Student: One phenylalanine catches my eye on this target. It sits on a helix with two more phenylalanines close by, an oily patch for a binder to cover. The target is PTS transporter subunit EIIB from Fusobacterium, or perhaps one domain of it, with this sequence: MKDTEKRGRLSSFFKSFSDKIQGKEAPKKIDTSKMSDDDFCELVIKELGGFENLILVDSCITRLRIEVKETEKINSEKIEALGSEGIIKVGENRLQIIFGDKAALIEKHYNKIKKDIEERLHHHSK
The starting design is a 66-residue minibinder: EPLYERFFREFLRRRARGDYIFEEEEFDRFYRDLLREGYTFDEIMRFFRENEELRYMYYYLLDKYQ

Backbone model:
Amino acid sequence: MKDTEKRGRLSSFFKSFSDKIQGKEAPKKIDTSKMSDDDFCELVIKELGGFENLILVDSCITRLRIEVKETEKINSEKIEALGSEGIIKVGENRLQIIFGDKAALIEKHYNKIKKDIEERLHHHSK
Amino acid sequence: EPLYERFFREFLRRRARGDYIFEEEEFDRFYRDLLREGYTFDEIMRFFRENEELRYMYYYLLDKYQ
């Protein structure tokens, strides 16, 4: 059974919490409106610790799902500034980043980089 | 103090240090604590949806429990 006092207390708590967040400066948004998709994806990958930090990358609906070598290399403030709606650690070195329709774009770009690197290594091996 | 207050205090501390990652297990405990206090899923979702800084918690719950 719901208690009106409990609901008022929770609503008051969330209001106070929201006010405390607003009183602390949110990360400044990076203006990506004139940035190419490739440049945007390159910057996201950089702030995830670079290509070398990424073990697995795929996407599902609105989420970019990653496994990384070192979580500490992720610049979560910059990822938020690039338009992430949330960064969720779901296991050791595994994260899900809510990026909306950008999630698939980032995955595609990652796979392009991976393919390019694999082709260069194959060509070099002669 | 209630568990949900400890969660938010830690959340604020991390953000002040530039850490914008939240732990799934900590959030799941927070959510279960709200249920134990008698709030329904719909009430909790409404609170997160209506507060912009908490909206990603809404999307997390929607995806996990939809």

Tutor: That is the target's Phe14, with Phe13 and Phe17 beside it. The binder lays helix 1 and helix 3 over that patch. Its loop before helix 2 runs along a target strand, pairing backbone to backbone with Ile87 and Lys89. At the edges, binder Glu43 forms a salt bridge with target Arg7, and binder Asp63 does the same with target Arg63. Keep in mind that models generated these interfaces and the binding effects are predicted from them; nothing here is measured. I'll call the best design so far the parent.

Student: Trial 1 is P2R+F22I. Position 2 is in the loop at the start of the binder, and position 22 is in the strand-pairing loop. What happens?

Tutor: It ranks better and becomes the parent. Pro2 has no lasting contact, while Arg2 comes near target Arg9, which carries the same charge. Ile22 keeps the backbone hydrogen bonds to Ile87 and Lys89 but gives up Phe22's contact with Ile88. These contacts don't explain the gain, and the pair can't be split.

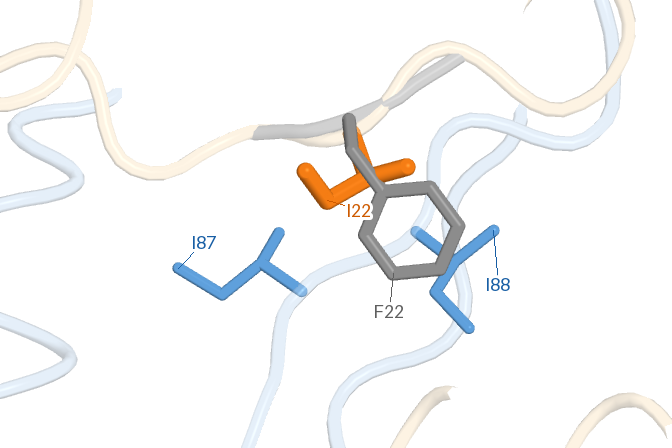
F22I beside target residues Ile87 and Ile88; the old side chain is gray, the new one orange and the target's residues blue. The close-ups each come from a single predicted structure, whose polar contacts are dashed; the text goes by what most predictions agree on, which may be fewer bonds.

Student: Trial 2 is F27I, a single substitution on helix 2.

Tutor: The predicted effect is strongly positive, and this design is the new parent. Phe27 touches nothing on the target for long, whereas Ile27 rests against target Ile88. Binder Ile22 now reaches Ile88 too. A likely reason is that a smaller oily side chain suits this oily spot.

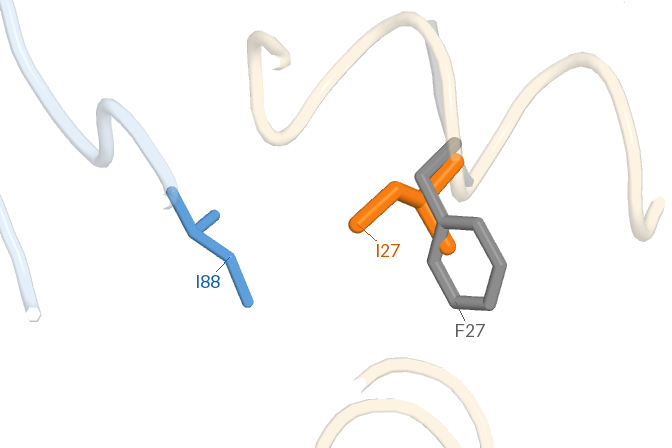
F27I beside target residue Ile88.

Student: Trial 3 is F30W+G38S+R55Y: helix 2, the loop after it, and helix 4.

Tutor: It ranks far worse, so the parent stays. Phe30 touches Phe13 and Phe14 on the target; Trp30 touches neither. Ser38 loses Gly38's marginal contact with target Lys6, and position 55 has no lasting contact before or after. Tryptophan's extra bulk may fit poorly at position 30, but the three substitutions came together.

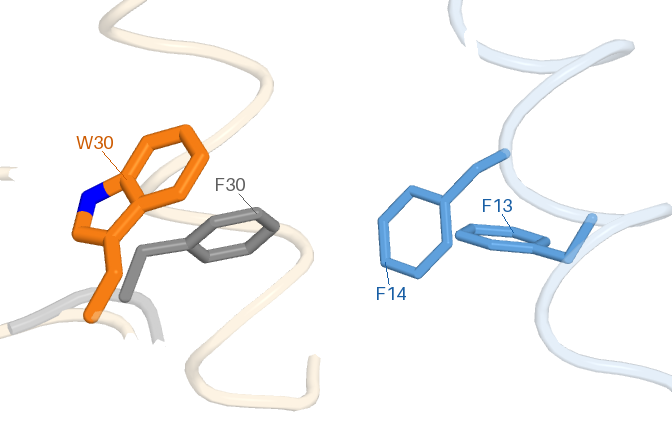
F30W beside target residues Phe13 and Phe14.

Student: Trial 4 is Y4L+Y20F+F47L. Those sit on helix 1, in the loop before helix 2, and on helix 3.

Tutor: This one ranks worse and is dropped. Leu4 still touches target Phe13, and Leu47 keeps Leu10 and Phe14 but loses Ser11. Phe20 holds its contacts with Pro27, Ser76, Glu77 and Glu80, yet it lacks the hydroxyl with which Tyr20 hydrogen-bonds to the backbone of target Glu25. That loss may contribute, though the trial can't single it out.

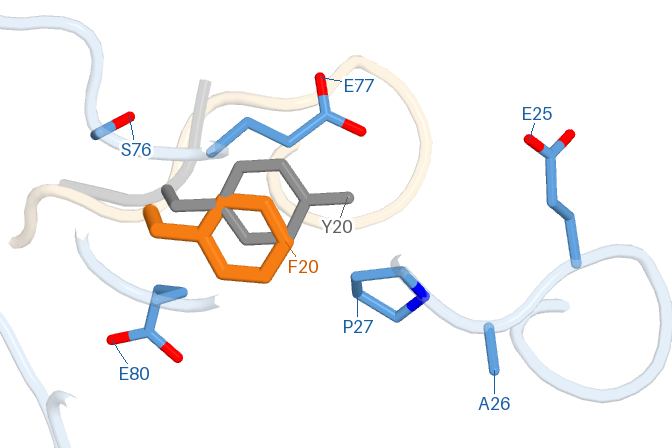
Y20F beside target residues Glu25, Ala26, Pro27, Ser76, Glu77 and Glu80.

Student: Trial 5 is F8L alone, on helix 1.

Tutor: It ranks level with the parent, which stays. Phe8 spans Phe13, Ser16, Phe17 and Lys20 of the target; Leu8 covers Phe13 and Phe14 instead. One oily side chain replaces another against an oily patch, which probably explains the small effect.

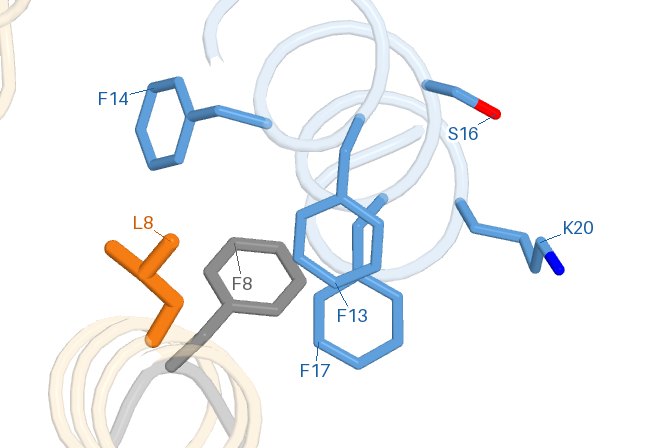
F8L beside target residues Phe13, Phe14, Ser16, Phe17 and Lys20.

Student: Trial 6 is R46E+E53Q+L54A, with one substitution on helix 3 and two on helix 4.

Tutor: The predicted effect is strongly negative, so the parent is unchanged. Arg46 sits near target Arg7, a like charge, and Glu46 makes no lasting contact. Gln53 loses Glu53's hydrogen bond to target Gln22 and keeps only faint touches. Ala54 loses Leu54's hold on Phe14 and Phe17, and the whole binder shifts. Alanine is probably too small to reach that patch, but the blame can't be divided among the three.

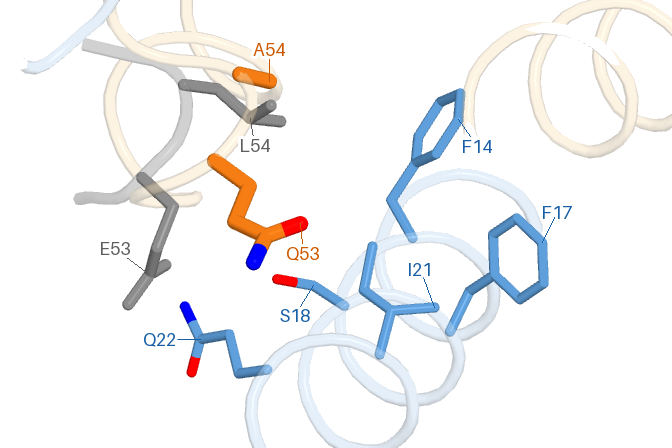
E53Q and L54A beside target residues Phe14, Phe17, Ser18, Ile21 and Gln22.

Student: Trial 7 is F11S+E24D+I27T. Position 11 is on helix 1; the other two are on helix 2.

Tutor: It ranks far worse and isn't carried forward. Asp24 keeps everything Glu24 had: the backbone pairing with target Lys89 and the contact with Val90. Ser11 keeps Phe17 but loses Ile21, and Thr27 loses Ile88. Putting polar side chains against oily residues is a plausible cause, though the trial doesn't say which one matters more.

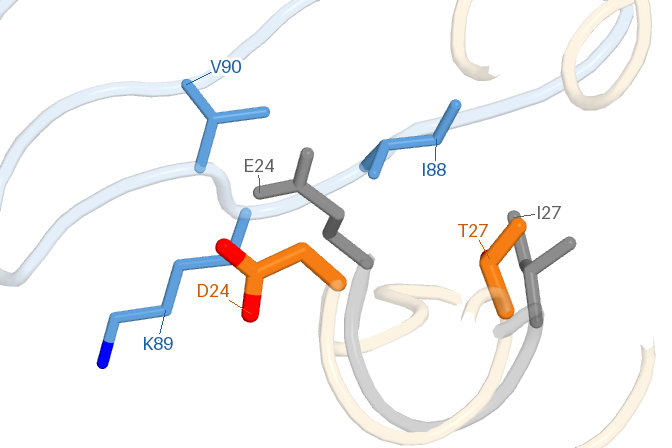
E24D and I27T beside target residues Ile88, Lys89 and Val90.

Student: Trial 8 is N51R+E52R, where the last loop meets helix 4.

Tutor: The predicted effect is neutral, and the parent stays. Arg51 keeps Asn51's contact with target Ser18 and adds Phe14. Position 52 has no lasting contact either way. With so little altered at the interface, a flat result is unsurprising.

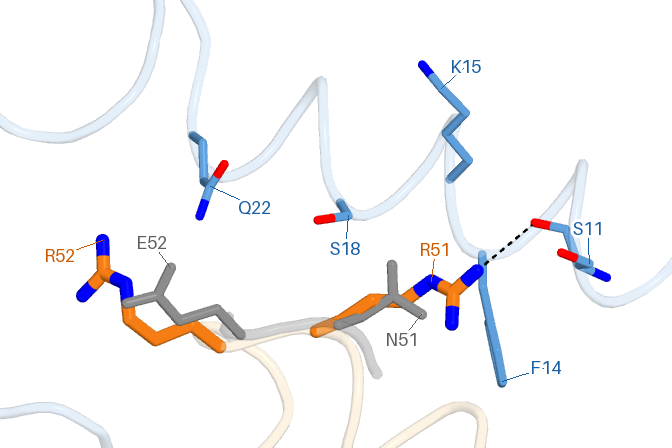
N51R and E52R beside target residues Ser11, Phe14, Lys15, Ser18 and Gln22.

Student: Trial 9 is Y20I+E53P, in the loop before helix 2 and near the start of helix 4.

Tutor: It ranks far worse, so the parent holds. Ile20 still touches Ser76 and Glu80, but it loses Pro27, Glu77 and both of Tyr20's hydrogen bonds: the side chain's to the backbone of Glu25 and the backbone's to Ser76. Pro53 loses Glu53's contacts with Ile21 and Gln22. Isoleucine can't replace a hydroxyl, which may be part of the cost, but this pair is not separated here.

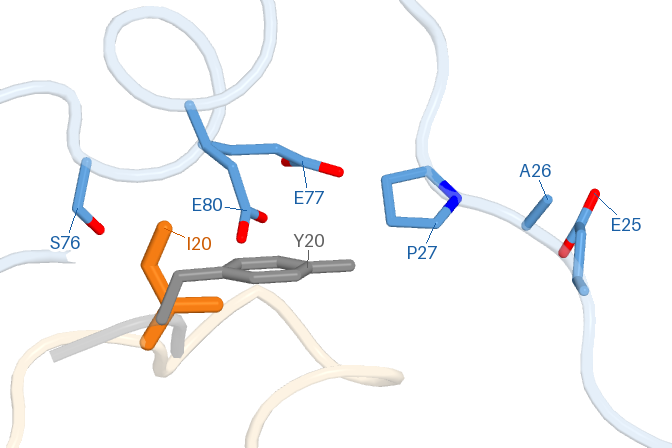
Y20I beside target residues Glu25, Ala26, Pro27, Ser76, Glu77 and Glu80.

Student: Trial 10 is E23D+E52R+Y56V: one in the strand-pairing loop, two on helix 4.

Tutor: It ranks better and becomes the parent. Asp23 stays against target Lys89, as Glu23 does. Arg52 comes near Lys29, a like charge. Val56 keeps Gly86 and Ile88 but gives up Tyr56's contact with Glu85. Nothing in these contacts accounts for the gain, and no single substitution can claim it.

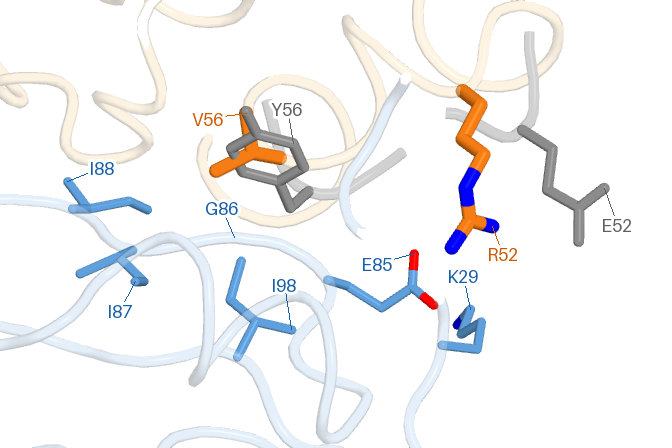
Y56V and E52R beside target residues Lys29, Glu85, Gly86, Ile87, Ile88 and Ile98.

Student: Trial 11 is D63E, near the end of helix 4.

Tutor: No real change: it ranks about equal, and the parent stays. Asp63 and Glu63 both touch target Arg63 and form a salt bridge with it. The negative charge is kept, which likely matters more than the added length.

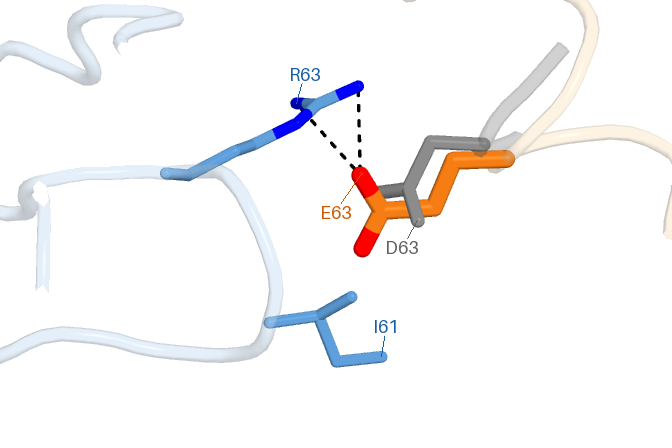
D63E beside target residues Ile61 and Arg63.

Student: Trial 12 is E53P. That substitution appeared in trial 9, but now it is alone on a newer parent.

Tutor: Here the predicted effect is neutral, and the parent stays. Glu53 touches target Phe14; Pro53 touches Glu25 instead. Binder Arg15 also gains a hydrogen bond to the backbone of Glu25, which may offset the loss. This shifts suspicion for trial 9 towards Y20I, with the caution that the two parents differ.

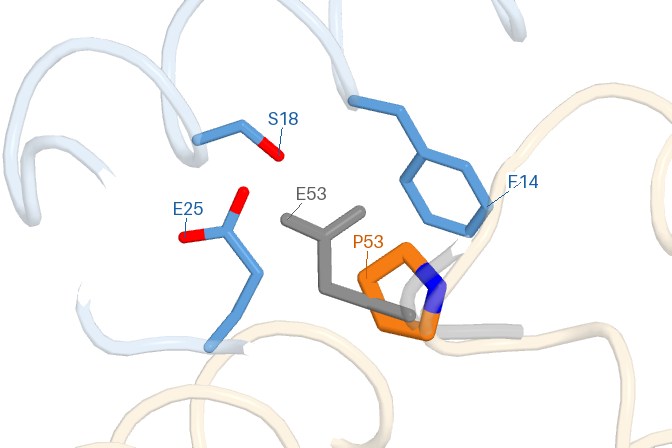
E53P beside target residues Phe14, Ser18 and Glu25.

Student: Trial 13 is L12W+A16Y+I22V, two on helix 1 and one in the strand-pairing loop.

Tutor: It ranks on a par with the parent, which is kept. Trp12 holds Phe14, Phe17 and Ile21 and adds Ser18. Tyr16 reaches Ile21 and Lys24, where Ala16 reaches nothing. Val22 keeps the backbone pairing with Ile87 and Lys89. The added contacts bring no predicted gain, and they don't tell us why.

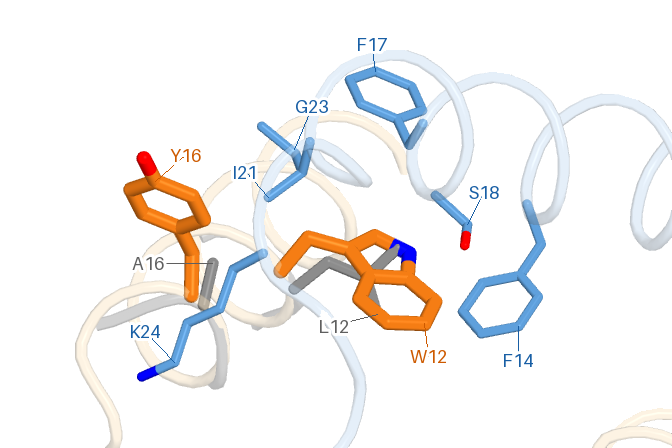
L12W and A16Y beside target residues Phe14, Phe17, Ser18, Ile21, Gly23 and Lys24.

Student: Trial 14 is N51R by itself, in the loop before helix 4.

Tutor: Level again, so the parent stays. Arg51 keeps Asn51's contact with Phe14 and adds a hydrogen bond to target Ser11. Elsewhere, binder Tyr59 loses its contact with Glu85, which may cancel the benefit.

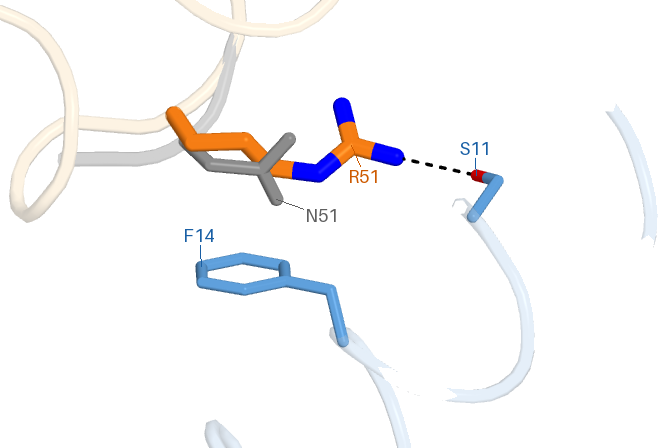
N51R beside target residues Ser11 and Phe14.

Student: Trial 15 is R2Y+I21M, in the first loop and the strand-pairing loop.

Tutor: The predicted effect is neutral, and the parent is unchanged. Tyr2 swaps Arg2's like-charge closeness to target Arg9 for a hydrogen bond with it. Met21 keeps Ser76, Ile87 and Leu95 and adds Ile74 and Lys89. Both look like improvements on paper, yet the contacts don't show why neither registers.

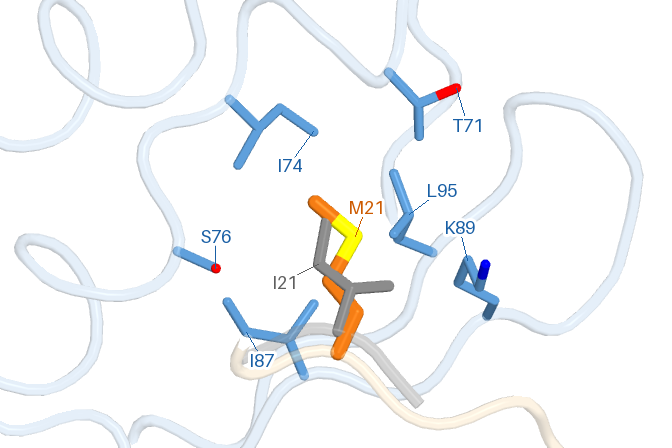
I21M beside target residues Thr71, Ile74, Ser76, Ile87, Lys89 and Leu95.

Student: Trial 16 is L12M, on helix 1.

Tutor: It ranks about the same, and the parent stays. Leu12 and Met12 touch the same target residues: Phe14, Phe17 and Ile21. Both side chains are oily and similar in size, so little is expected to change.

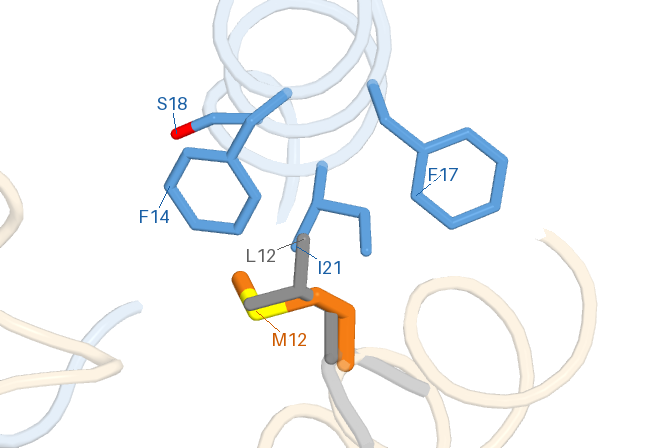
L12M beside target residues Phe14, Phe17, Ser18 and Ile21.

Student: Trial 17 is R2K, back in the first loop.

Tutor: Again there is no clear difference, and the parent stays. Arg2 lies against target Arg9 despite the like charge; Lys2 has no lasting contact. Position 2 probably contributes little.

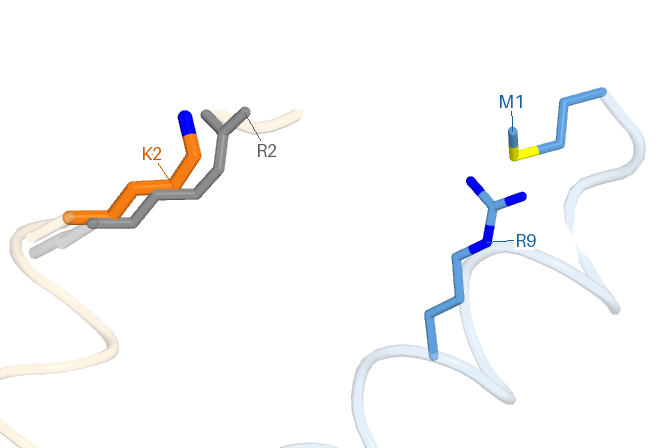
R2K beside target residues Met1 and Arg9.

Student: Trial 18 is F8L+Y39M+D63E: helix 1, the loop before helix 3, and helix 4.

Tutor: It ranks better and replaces the parent. Leu8 keeps Phe13 and Phe17 but loses Phe14. Met39 gives up Tyr39's contact with Lys6 and its hydrogen bond to that residue's backbone, keeps Leu10 and gains Phe14. Glu63 preserves the salt bridge to Arg63. F8L and D63E were each neutral alone on earlier parents, so Y39M, oily against an oily patch, is the likelier source, but it is never tested alone.

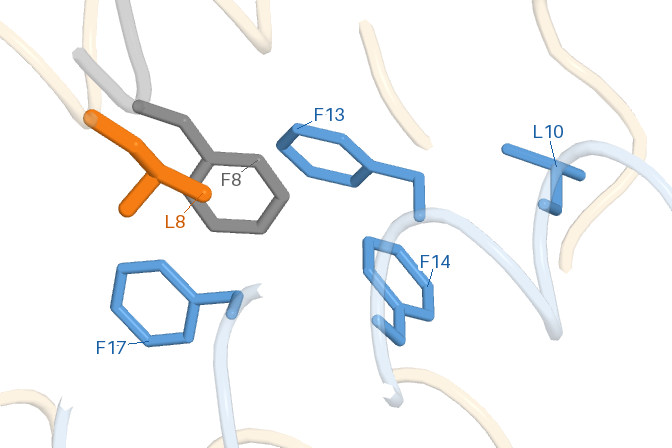
F8L beside target residues Leu10, Phe13, Phe14 and Phe17.

Student: So which design is the overall best?

Tutor: The one from trial 18, which is predicted to rank far better than the start. Its sequence is: ERLYERFLREFLRRRARGDYIIDEEEIDRFYRDLLREGMTFDEIMRFFRENRELRVMYYYLLEKYQ

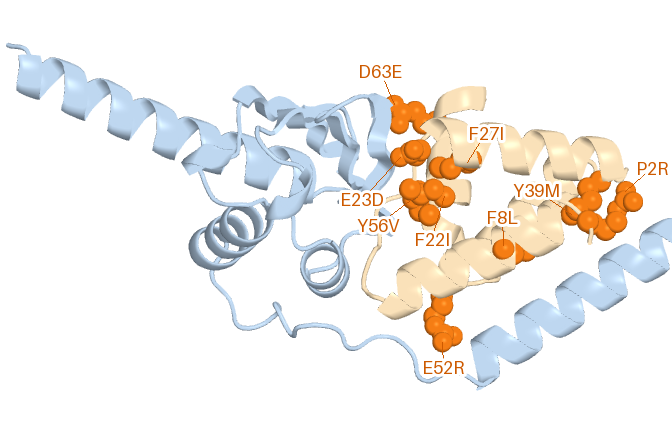
The whole final complex, with the target pale blue, the binder pale orange, and side chains that differ from the start shown as orange spheres.

Student: What does this target want from a binder, then?

Tutor: The predictions favor an oily surface over Leu10, Phe13, Phe14 and Phe17. Binder positions 4, 8, 12, 39, 47 and 54 supply it in the final design. Leucine or phenylalanine serves at 8, and leucine or methionine at 12. Shrinking 54 to alanine and widening 30 to tryptophan both appear in trials that rank far worse, so both are best avoided, though neither was tested alone.

Along the strand, positions 22 and 24 should keep their backbone pairing with Ile87 and Lys89. Position 27 wants isoleucine against Ile88: that gain is the clearest here, because F27I stood alone. Threonine there loses the contact, in a trial that ranks far worse. Tyrosine looks worth keeping at 20, since both trials that replace it rank lower, though always with other substitutions.

At the edges, a negative charge at 63 suits Arg63, whether aspartate or glutamate, and Glu43 pairs with Arg7 throughout. Positions 2 and 51 tolerate change, and so does 53 on the later parent. The wider lesson is that extra contacts alone don't predict a better rank: several trials add them and gain nothing.